The target is a DUF4327 family protein from Leptolyngbyaceae, or possibly one domain of it. The binder is an antibody Fv with a heavy chain (HC) and a light chain (LC), each numbered sequentially.

Target sequence: MNQQVIHPMVKLQRQVRSLLDSKLLKPTDSLWKIALLYGDDWSFWKQELLAYDFTMQDPVSELLAVESWEDDGEE

Starting binder: VH: DVQLQESGPGLVKPSQSLSLTCSVTGYSIDGRYLDSWIRQFPGNKLEWMGYILTEEITNFNPSLKSRFSITRDTSKNQFFLKLNSVTTEDTATYYCTRIDIDDAAMIFWGQGTSVTVSS VL: DIQLTQTTSSLSASLGDRVTISCRASQDIDGILNWYQQKPDGTVKLLIYYASKLQSGVPSRFTASGSGRDYSLAISNLEQEDIATYFCQQMFERPITFGGGTKLEIK

The two are predicted to dock like this:
Amino acid sequence: MNQQVIHPMVKLQRQVRSLLDSKLLKPTDSLWKIALLYGDDWSFWKQELLAYDFTMQDPVSELLAVESWEDDGEE
Amino acid sequence: DVQLQESGPGLVKPSQSLSLTCSVTGYSIDGRYLDSWIRQFPGNKLEWMGYILTEEITNFNPSLKSRFSITRDTSKNQFFLKLNSVTTEDTATYYCTRIDIDDAAMIFWGQGTSVTVSS
Amino acid sequence: DIQLTQTTSSLSASLGDRVTISCRASQDIDGILNWYQQKPDGTVKLLIYYASKLQSGVPSRFTASGSGRDYSLAISNLEQEDIATYFCQQMFERPITFGGGTKLEIK
Repeated sequence: MNQQVIHPMVKLQRQVRSLLDSKLLKPTDSLWKIALLYGDDWSFWKQELLAYDFTMQDPVSELLAVESWEDDGEE
Repeated sequence: DVQLQESGPGLVKPSQSLSLTCSVTGYSIDGRYLDSWIRQFPGNKLEWMGYILTEEITNFNPSLKSRFSITRDTSKNQFFLKLNSVTTEDTATYYCTRIDIDDAAMIFWGQGTSVTVSS
Repeated sequence: DIQLTQTTSSLSASLGDRVTISCRASQDIDGILNWYQQKPDGTVKLLIYYASKLQSGVPSRFTASGSGRDYSLAISNLEQEDIATYFCQQMFERPITFGGGTKLEIK
């Protein structure tokens, strides 16, 4: 089976969209609320979000608005 | 409006399983909730046991390891606790609660049911 | 795990007094802290969520504040019905944890 390697943050976005589809999460919820609804590994995702300059108070919609993910550059 | 009521045996023997039911009645405000179990030991210490959102998303206190499970029957507005291999250290008052996701708080509590684990 | 410490395990005060109950977290919990009242008969209700927001139906003489690691609940004009044990609780990170409780007696 050929499965494309997916950027880790795209995987998070997909899981978050699933929570929105089930209406457990709203686009206006703060990012920290994903911790209530997410299974294992939240501490990892929290550190990744912080590394991309999110705050835990930012709305879920801001995470979902990102269309491409880049590693930190020299810019 | 919303009422939660725990039911089940008050006395369980060591090494057996504890099973409790939480019955939910009344009209809830339009909202998003997590069904949860809390217990309170002699000496008043409160311990969160776990909550369930869906059959695929369940979060438990690691202190309970694989002994604890929570399930629900949405057709009856009930959810359940099962705790395997109990010891006298599981003697506590057990509360069912409902967490409001918006407020991130346990806004509804049952009355509590006392469970003693004794020979 | 996030530990919540309520250093005062019991308080004694008079009717009409103002008391303050403290709760300190082992790490910054970003204001995601709740306060609960447990009456002597065992019934529990939510008083405060998000560190400072008063739950519907709770008298305004209950107030709360805090940020970072340090949080407090204040009760003004103490009434007989305020005899209870008060617990803080964090929802910032699993496992969900509670403080050890502060028992309020009125004399």

The site includes helical residues such as W32, K33, L36, L37 and K46, and loop residues such as L24, K26, D29 and M56. Residues without an HC or LC label belong to the target. Every structure, gain, loss and tie below is computed, and none is measured. Each step is compared with the parent sequence, the best design so far.

What does HC D102Y with LC Y50D do? HC D102 forms a salt bridge with K26 and a backbone hydrogen bond to K33, while LC Y50 rests against W32 and hydrogen-bonds to K33.

Prediction: A large loss, with no reliable pose. Removing a charge pair and an aromatic contact together may be the cause.

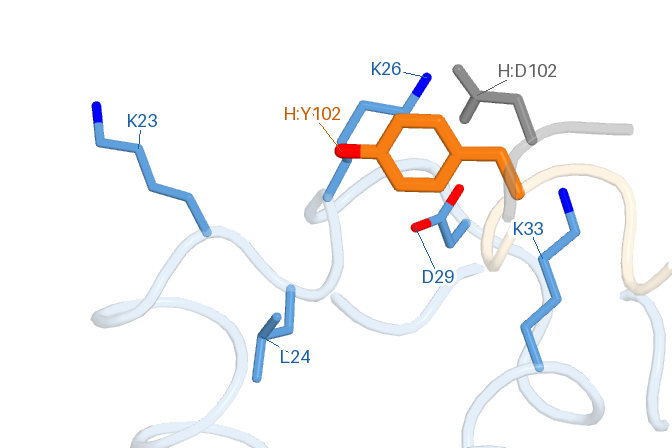
HC D102Y near target K26, D29 and K33, with the old side chain gray, the new one orange and target residues blue. In every panel, a dashed line is a polar contact in that particular model; only those that persist from model to model count as bonds in the text.

Is there room for HC L34W/A104I? HC L34 grazes L36 and L37, and HC A104 sits against W32.

Prediction: The modelled interaction gets much weaker, and the binder's placement becomes uncertain. Both replacements are bulkier, so crowding is plausible.

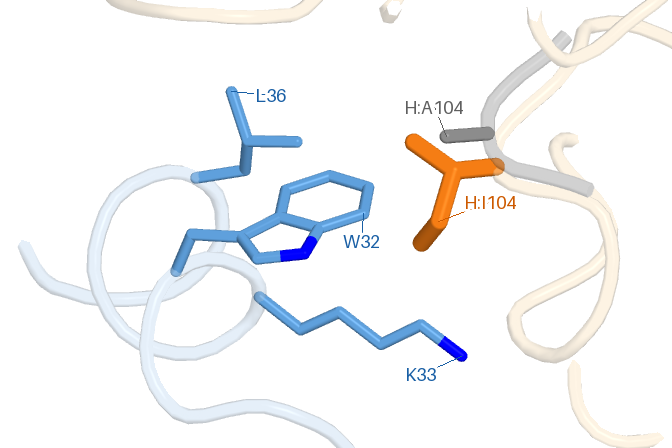
HC A104I beside target W32, K33 and L36.

How about HC T54R with LC F92Y? HC T54 has no lasting target contact, and LC F92 lies against K46.

Prediction: Essentially no change, so the parent sequence stays. LC Y92 adds a hydrogen bond to K46, and HC R54 finds no steady partner. The new bond may merely replace one with water.

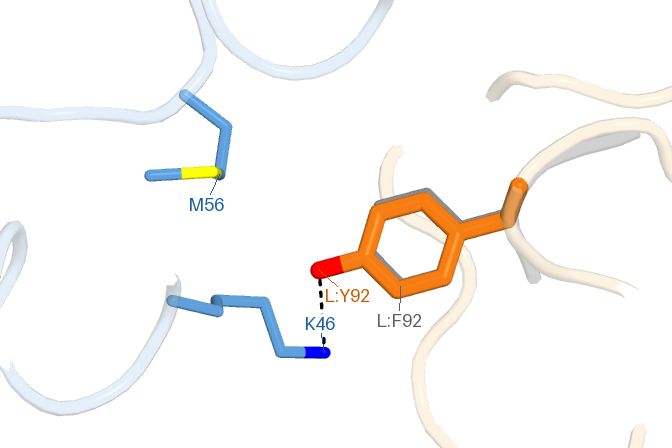
LC F92Y near target K46 and M56.

What follows from HC R32D with LC M91A? HC R32 forms a salt bridge with D29, hydrogen-bonds to the L24 backbone and touches L24 and K26. LC M91 only brushes W32 and L36.

Prediction: The loss is large, and no dependable pose emerges. An acid in place of D29's partner could repel it, although the LC change may also contribute.

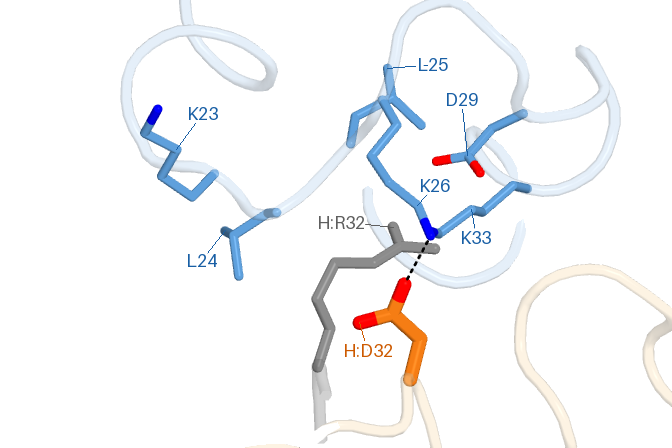
HC R32D near target L24, K26 and D29.

And HC R32L/L34I? These replace the arginine paired with D29 and the leucine at the edge of L36 and L37.

Prediction: The modelled interaction gets weaker. HC L32 still touches L24, and HC I34 skims L36. A new salt bridge from HC D102 to K33 apparently cannot offset the arginine's missing polar contacts.

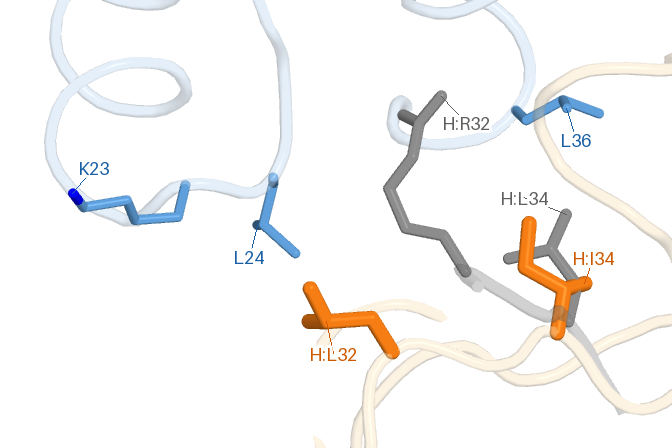
HC R32L/L34I near target L24 and L36, with the old binder overlaid on the new pose.

What happens with HC R32G/T54M? The arginine reaches L24, K26 and D29, whereas the threonine makes no steady contact.

Prediction: A loss. HC M54 settles against L24, which HC G32 scarcely reaches. Nonpolar contact there seems a poor substitute for the arginine's bonds.

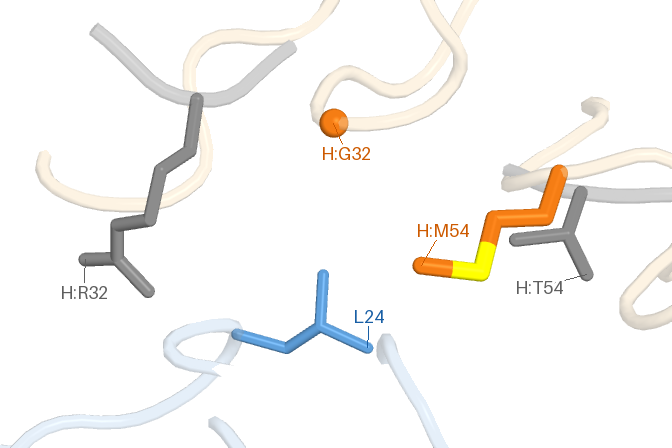
HC R32G/T54M beside target L24, with the old binder overlaid on the new pose.

How does HC R32A/L53H with LC D30E/R94S fare? HC R32 pairs with D29, HC L53 touches L24, and LC D30 grazes M56 and Q57. LC R94 hydrogen-bonds to the backbone of A35, Y38 and G39.

Prediction: The modelled interaction weakens. LC E30 gains hydrogen bonds with M56 and Q57, and HC H53 stays against L24. However, HC A32 loses contact and LC S94 merely touches G39, so the arginines' lost bonds probably outweigh the additions.

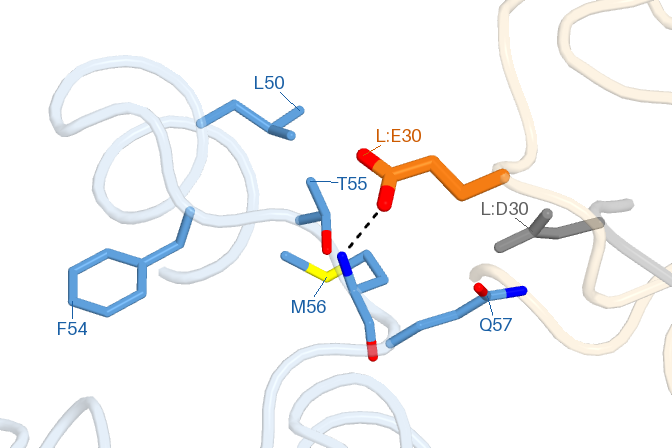
LC D30E near target M56 and Q57.

What about HC D102E with LC D30F? HC D102 bonds with K26 and K33 but lies close to the like-charged D29. LC D30 hardly meets M56 and Q57.

Prediction: A gain, and this becomes the parent sequence. HC E102 keeps both bonds, and its extra length may let it avoid D29. LC F30 has no steady contact yet, though removing the acid there could also help.

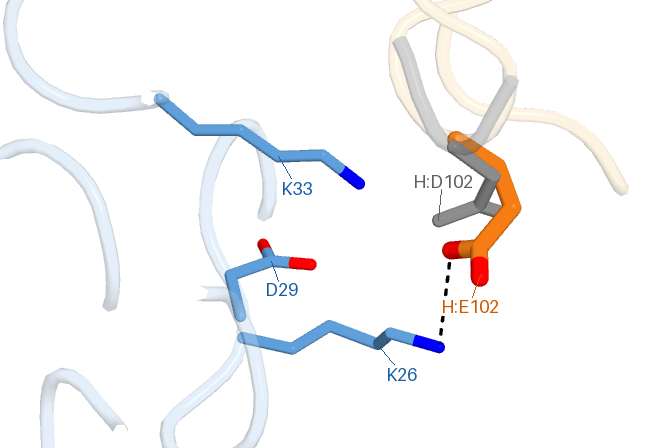
HC D102E among target K26, D29 and K33.

What comes of HC Y51M/I101L/A104L with LC I32L? HC Y51 touches L36 and hydrogen-bonds to its backbone. HC I101 contacts K33 and L37, while HC A104 and LC I32 flank W32.

Prediction: A weaker modelled interaction. HC M51 cannot make the hydrogen bond, HC L101 loses L37, and HC L104 shifts to K33 and L36. LC L32 stays on W32. The missing hydroxyl or extra bulk at HC 104 may be responsible.

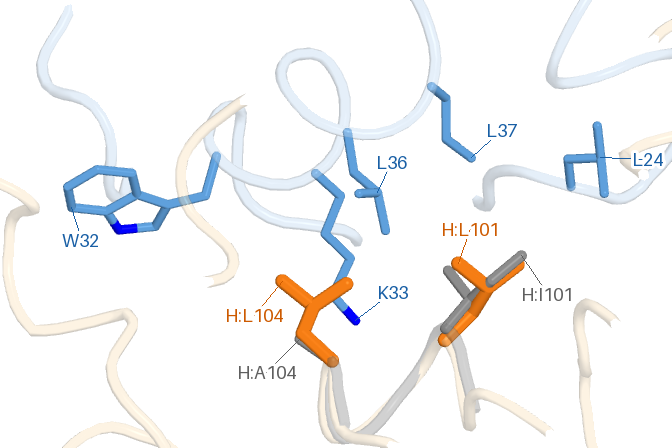
HC I101L/A104L near target W32, K33, L36 and L37.

What is the effect of LC Q27A/F92G? LC Q27 has no regular partner, and LC F92 now lies against W32.

Prediction: The result is a loss. LC A27 remains unengaged and LC G92 only grazes W42, although LC F30 picks up K46 and M56. Glycine probably leaves a gap and loosens the loop.

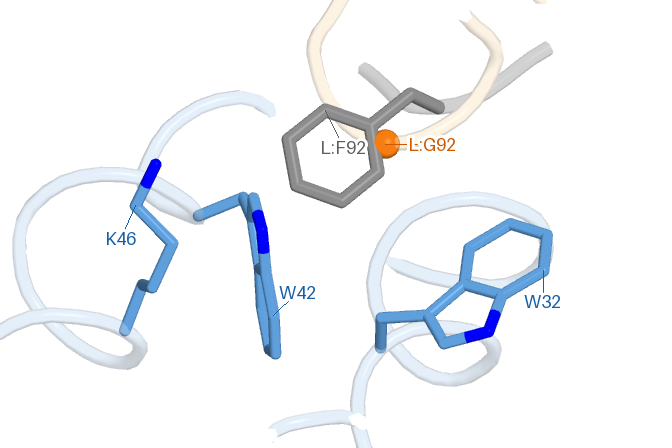
LC F92G near target W32, W42 and K46.

And HC I101L with LC F92I? HC I101 touches L37 and bonds to K33 through its backbone, while LC F92 contacts W32.

Prediction: The modelled interaction gets stronger, and both changes carry forward. HC L101 keeps the backbone bond. LC I92 nestles against K46 and M56 and makes a backbone hydrogen bond to W42, while LC F30 reaches L50. The branched side chain may seat the LC better, but neither change is tested alone.

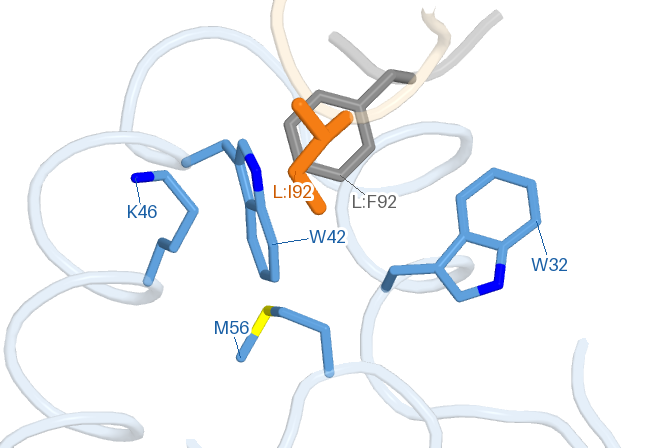
LC F92I among target W32, W42, K46 and M56.

What does HC E102D with LC I32V bring? HC E102 lies along K26 and forms a salt bridge with it, and LC I32 touches W32 and Q57.

Prediction: A loss. HC D102 keeps the salt bridge but again sits near D29, and LC V32 retains only W32. Elsewhere, HC L34 loses L36 and LC I92 loses K46. The shorter pair may fit less snugly.

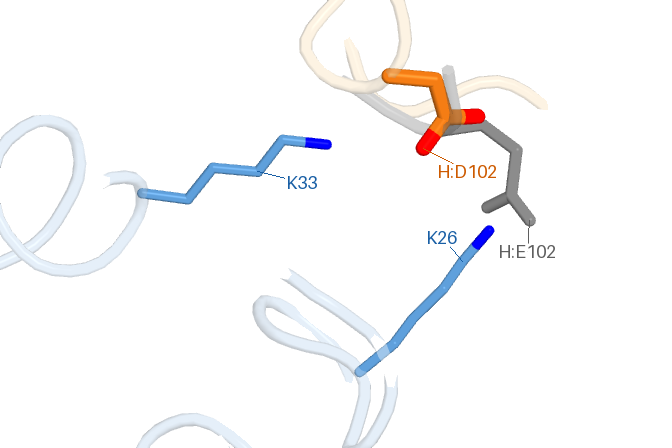
HC E102D near target K26 and K33.

What happens with HC E102R and LC E93R? The glutamates form salt bridges with K26 and K46, respectively.

Prediction: The modelled interaction becomes far weaker, without a trustworthy pose. Positive charges facing these lysines probably turn attraction into repulsion.

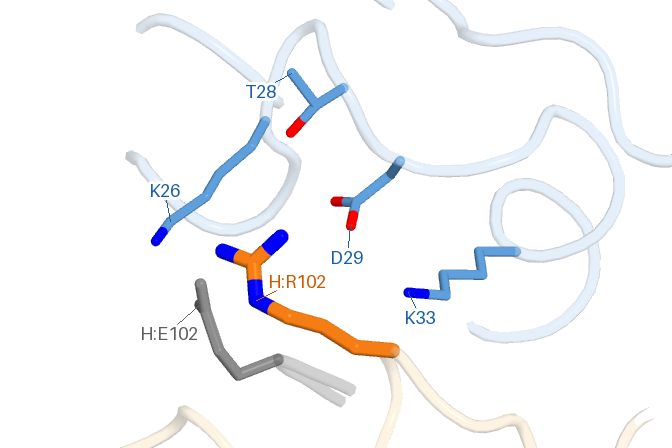
HC E102R near target K26, D29 and K33, with the variant overlaid on the earlier design's pose.

How does HC Y51R with LC I32M/Y50N/E93D compare? HC Y51 bonds to the L36 backbone, LC I32 and LC Y50 contact W32 and Q57, and LC E93 pairs with K46.

Prediction: A large loss. HC R51 bonds to the A35 backbone instead, LC M32 stays on W32, and LC D93 keeps the salt bridge while adding a hydrogen bond to S43. LC N50 barely reaches W32, which LC M91 also loses. Reduced cover of that tryptophan is a likely contributor.

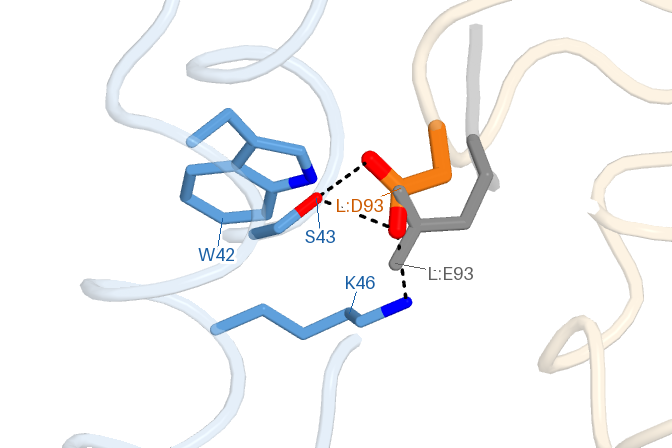
LC E93D near target W42, S43 and K46.

What about HC Y51F/L101D? HC Y51 touches L36 and hydrogen-bonds to its backbone, and the HC L101 backbone bonds to K33.

Prediction: The loss is large, and the pose is unresolved. Phenylalanine lacks the hydroxyl, and aspartate would put a charge beside L36 and L37. Either could be costly.

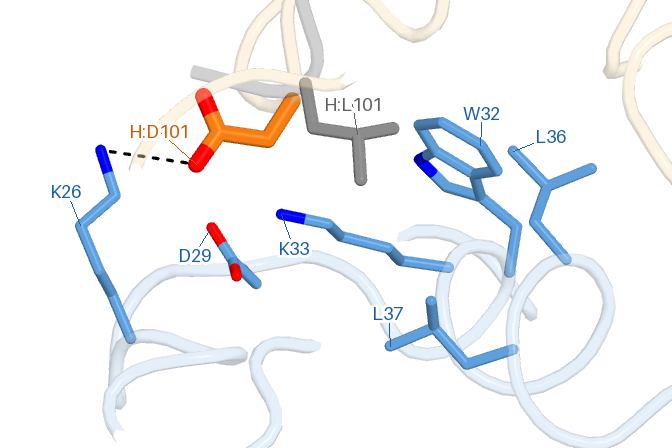
HC L101D near target K33, L36 and L37.

What results from HC L53I/E102N with LC F30Y/M91V? HC L53 skims L24 and L37, and HC E102 pairs with K26. LC F30 contacts K46, L50, M56 and Q57, and LC M91 touches W32.

Prediction: About level, leaving the parent sequence in place. HC I53 sits closer to L24 and L37, LC Y30 keeps its contacts except Q57, and LC V91 stays on W32. HC N102 loses the salt bridge, but HC D30 takes over K26, which may compensate.

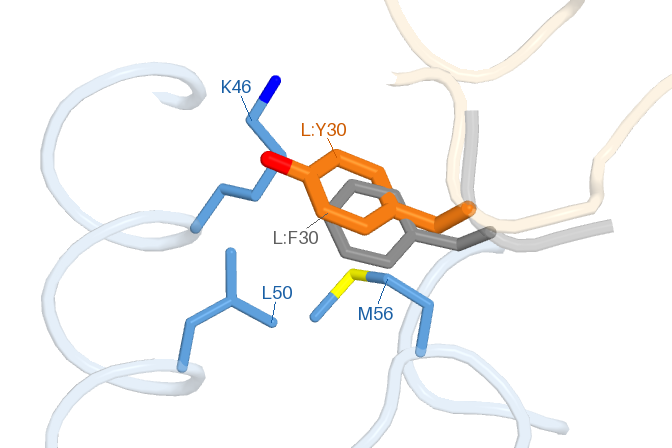
LC F30Y near target K46, L50 and M56.

And HC N59R/I107D with LC I32V/M91A? HC N59 grazes L36, and HC I107 has no steady contact. LC I32 touches W32 and Q57, and LC M91 touches W32.

Prediction: A gain, and all these changes are kept. HC R59 hydrogen-bonds to the backbone of L37 and Y38, and HC E102 adds a salt bridge to K33 despite nearing D29. HC D107 makes no steady contact, LC V32 keeps W32, LC A91 brushes A35 and L36, and HC R32 leaves L24. The new polar bonds plausibly help, though no change is isolated.

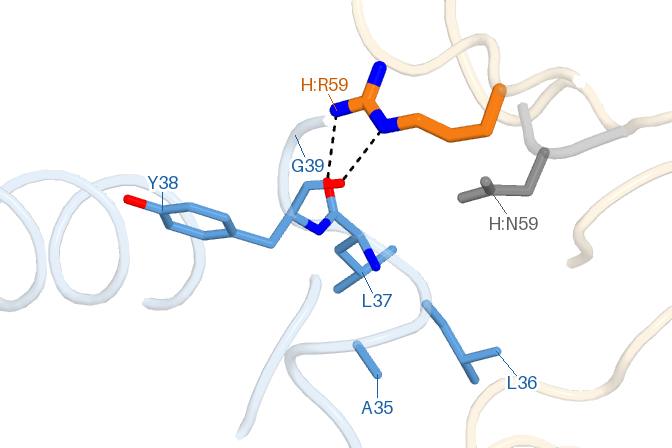
HC N59R beside target L36, L37 and Y38.

This design is the best overall, with a confidently modelled interface and a large predicted gain over the start. It carries HC N59R/I101L/D102E/I107D and LC D30F/I32V/M91A/F92I.

Final binder: VH: DVQLQESGPGLVKPSQSLSLTCSVTGYSIDGRYLDSWIRQFPGNKLEWMGYILTEEITRFNPSLKSRFSITRDTSKNQFFLKLNSVTTEDTATYYCTRIDLEDAAMDFWGQGTSVTVSS VL: DIQLTQTTSSLSASLGDRVTISCRASQDIFGVLNWYQQKPDGTVKLLIYYASKLQSGVPSRFTASGSGRDYSLAISNLEQEDIATYFCQQAIERPITFGGGTKLEIK

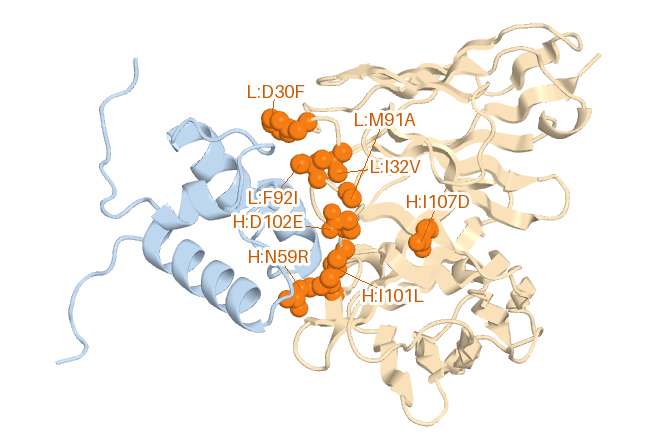
The final complex, with the target pale blue, the binder pale orange and side chains that differ from the start as orange spheres.

What does this target want from a binder? The predictions favor nonpolar cover for W32, L36 and L37, supplied by a small HC A104, aliphatic HC L101 and LC V32, and aromatic LC Y50. LC F30 and LC I92 extend that cover to M56. Around it, they favor acids facing the lysines, with HC E102 at K26 and K33 and LC E93 at K46. Hydrogen-bond donors HC Y51, HC R59 and LC R94 hold the target backbone from A35 to G39.

They disfavor positive charges facing those lysines, an acid at HC 101, bulk at HC 34 or HC 104, glycine at LC 92, and losing either tyrosine. Every variant replacing HC R32 also shows a predicted loss, although that arginine is not among the final design's contacts. Because changes always come in groups, these preferences remain inferences.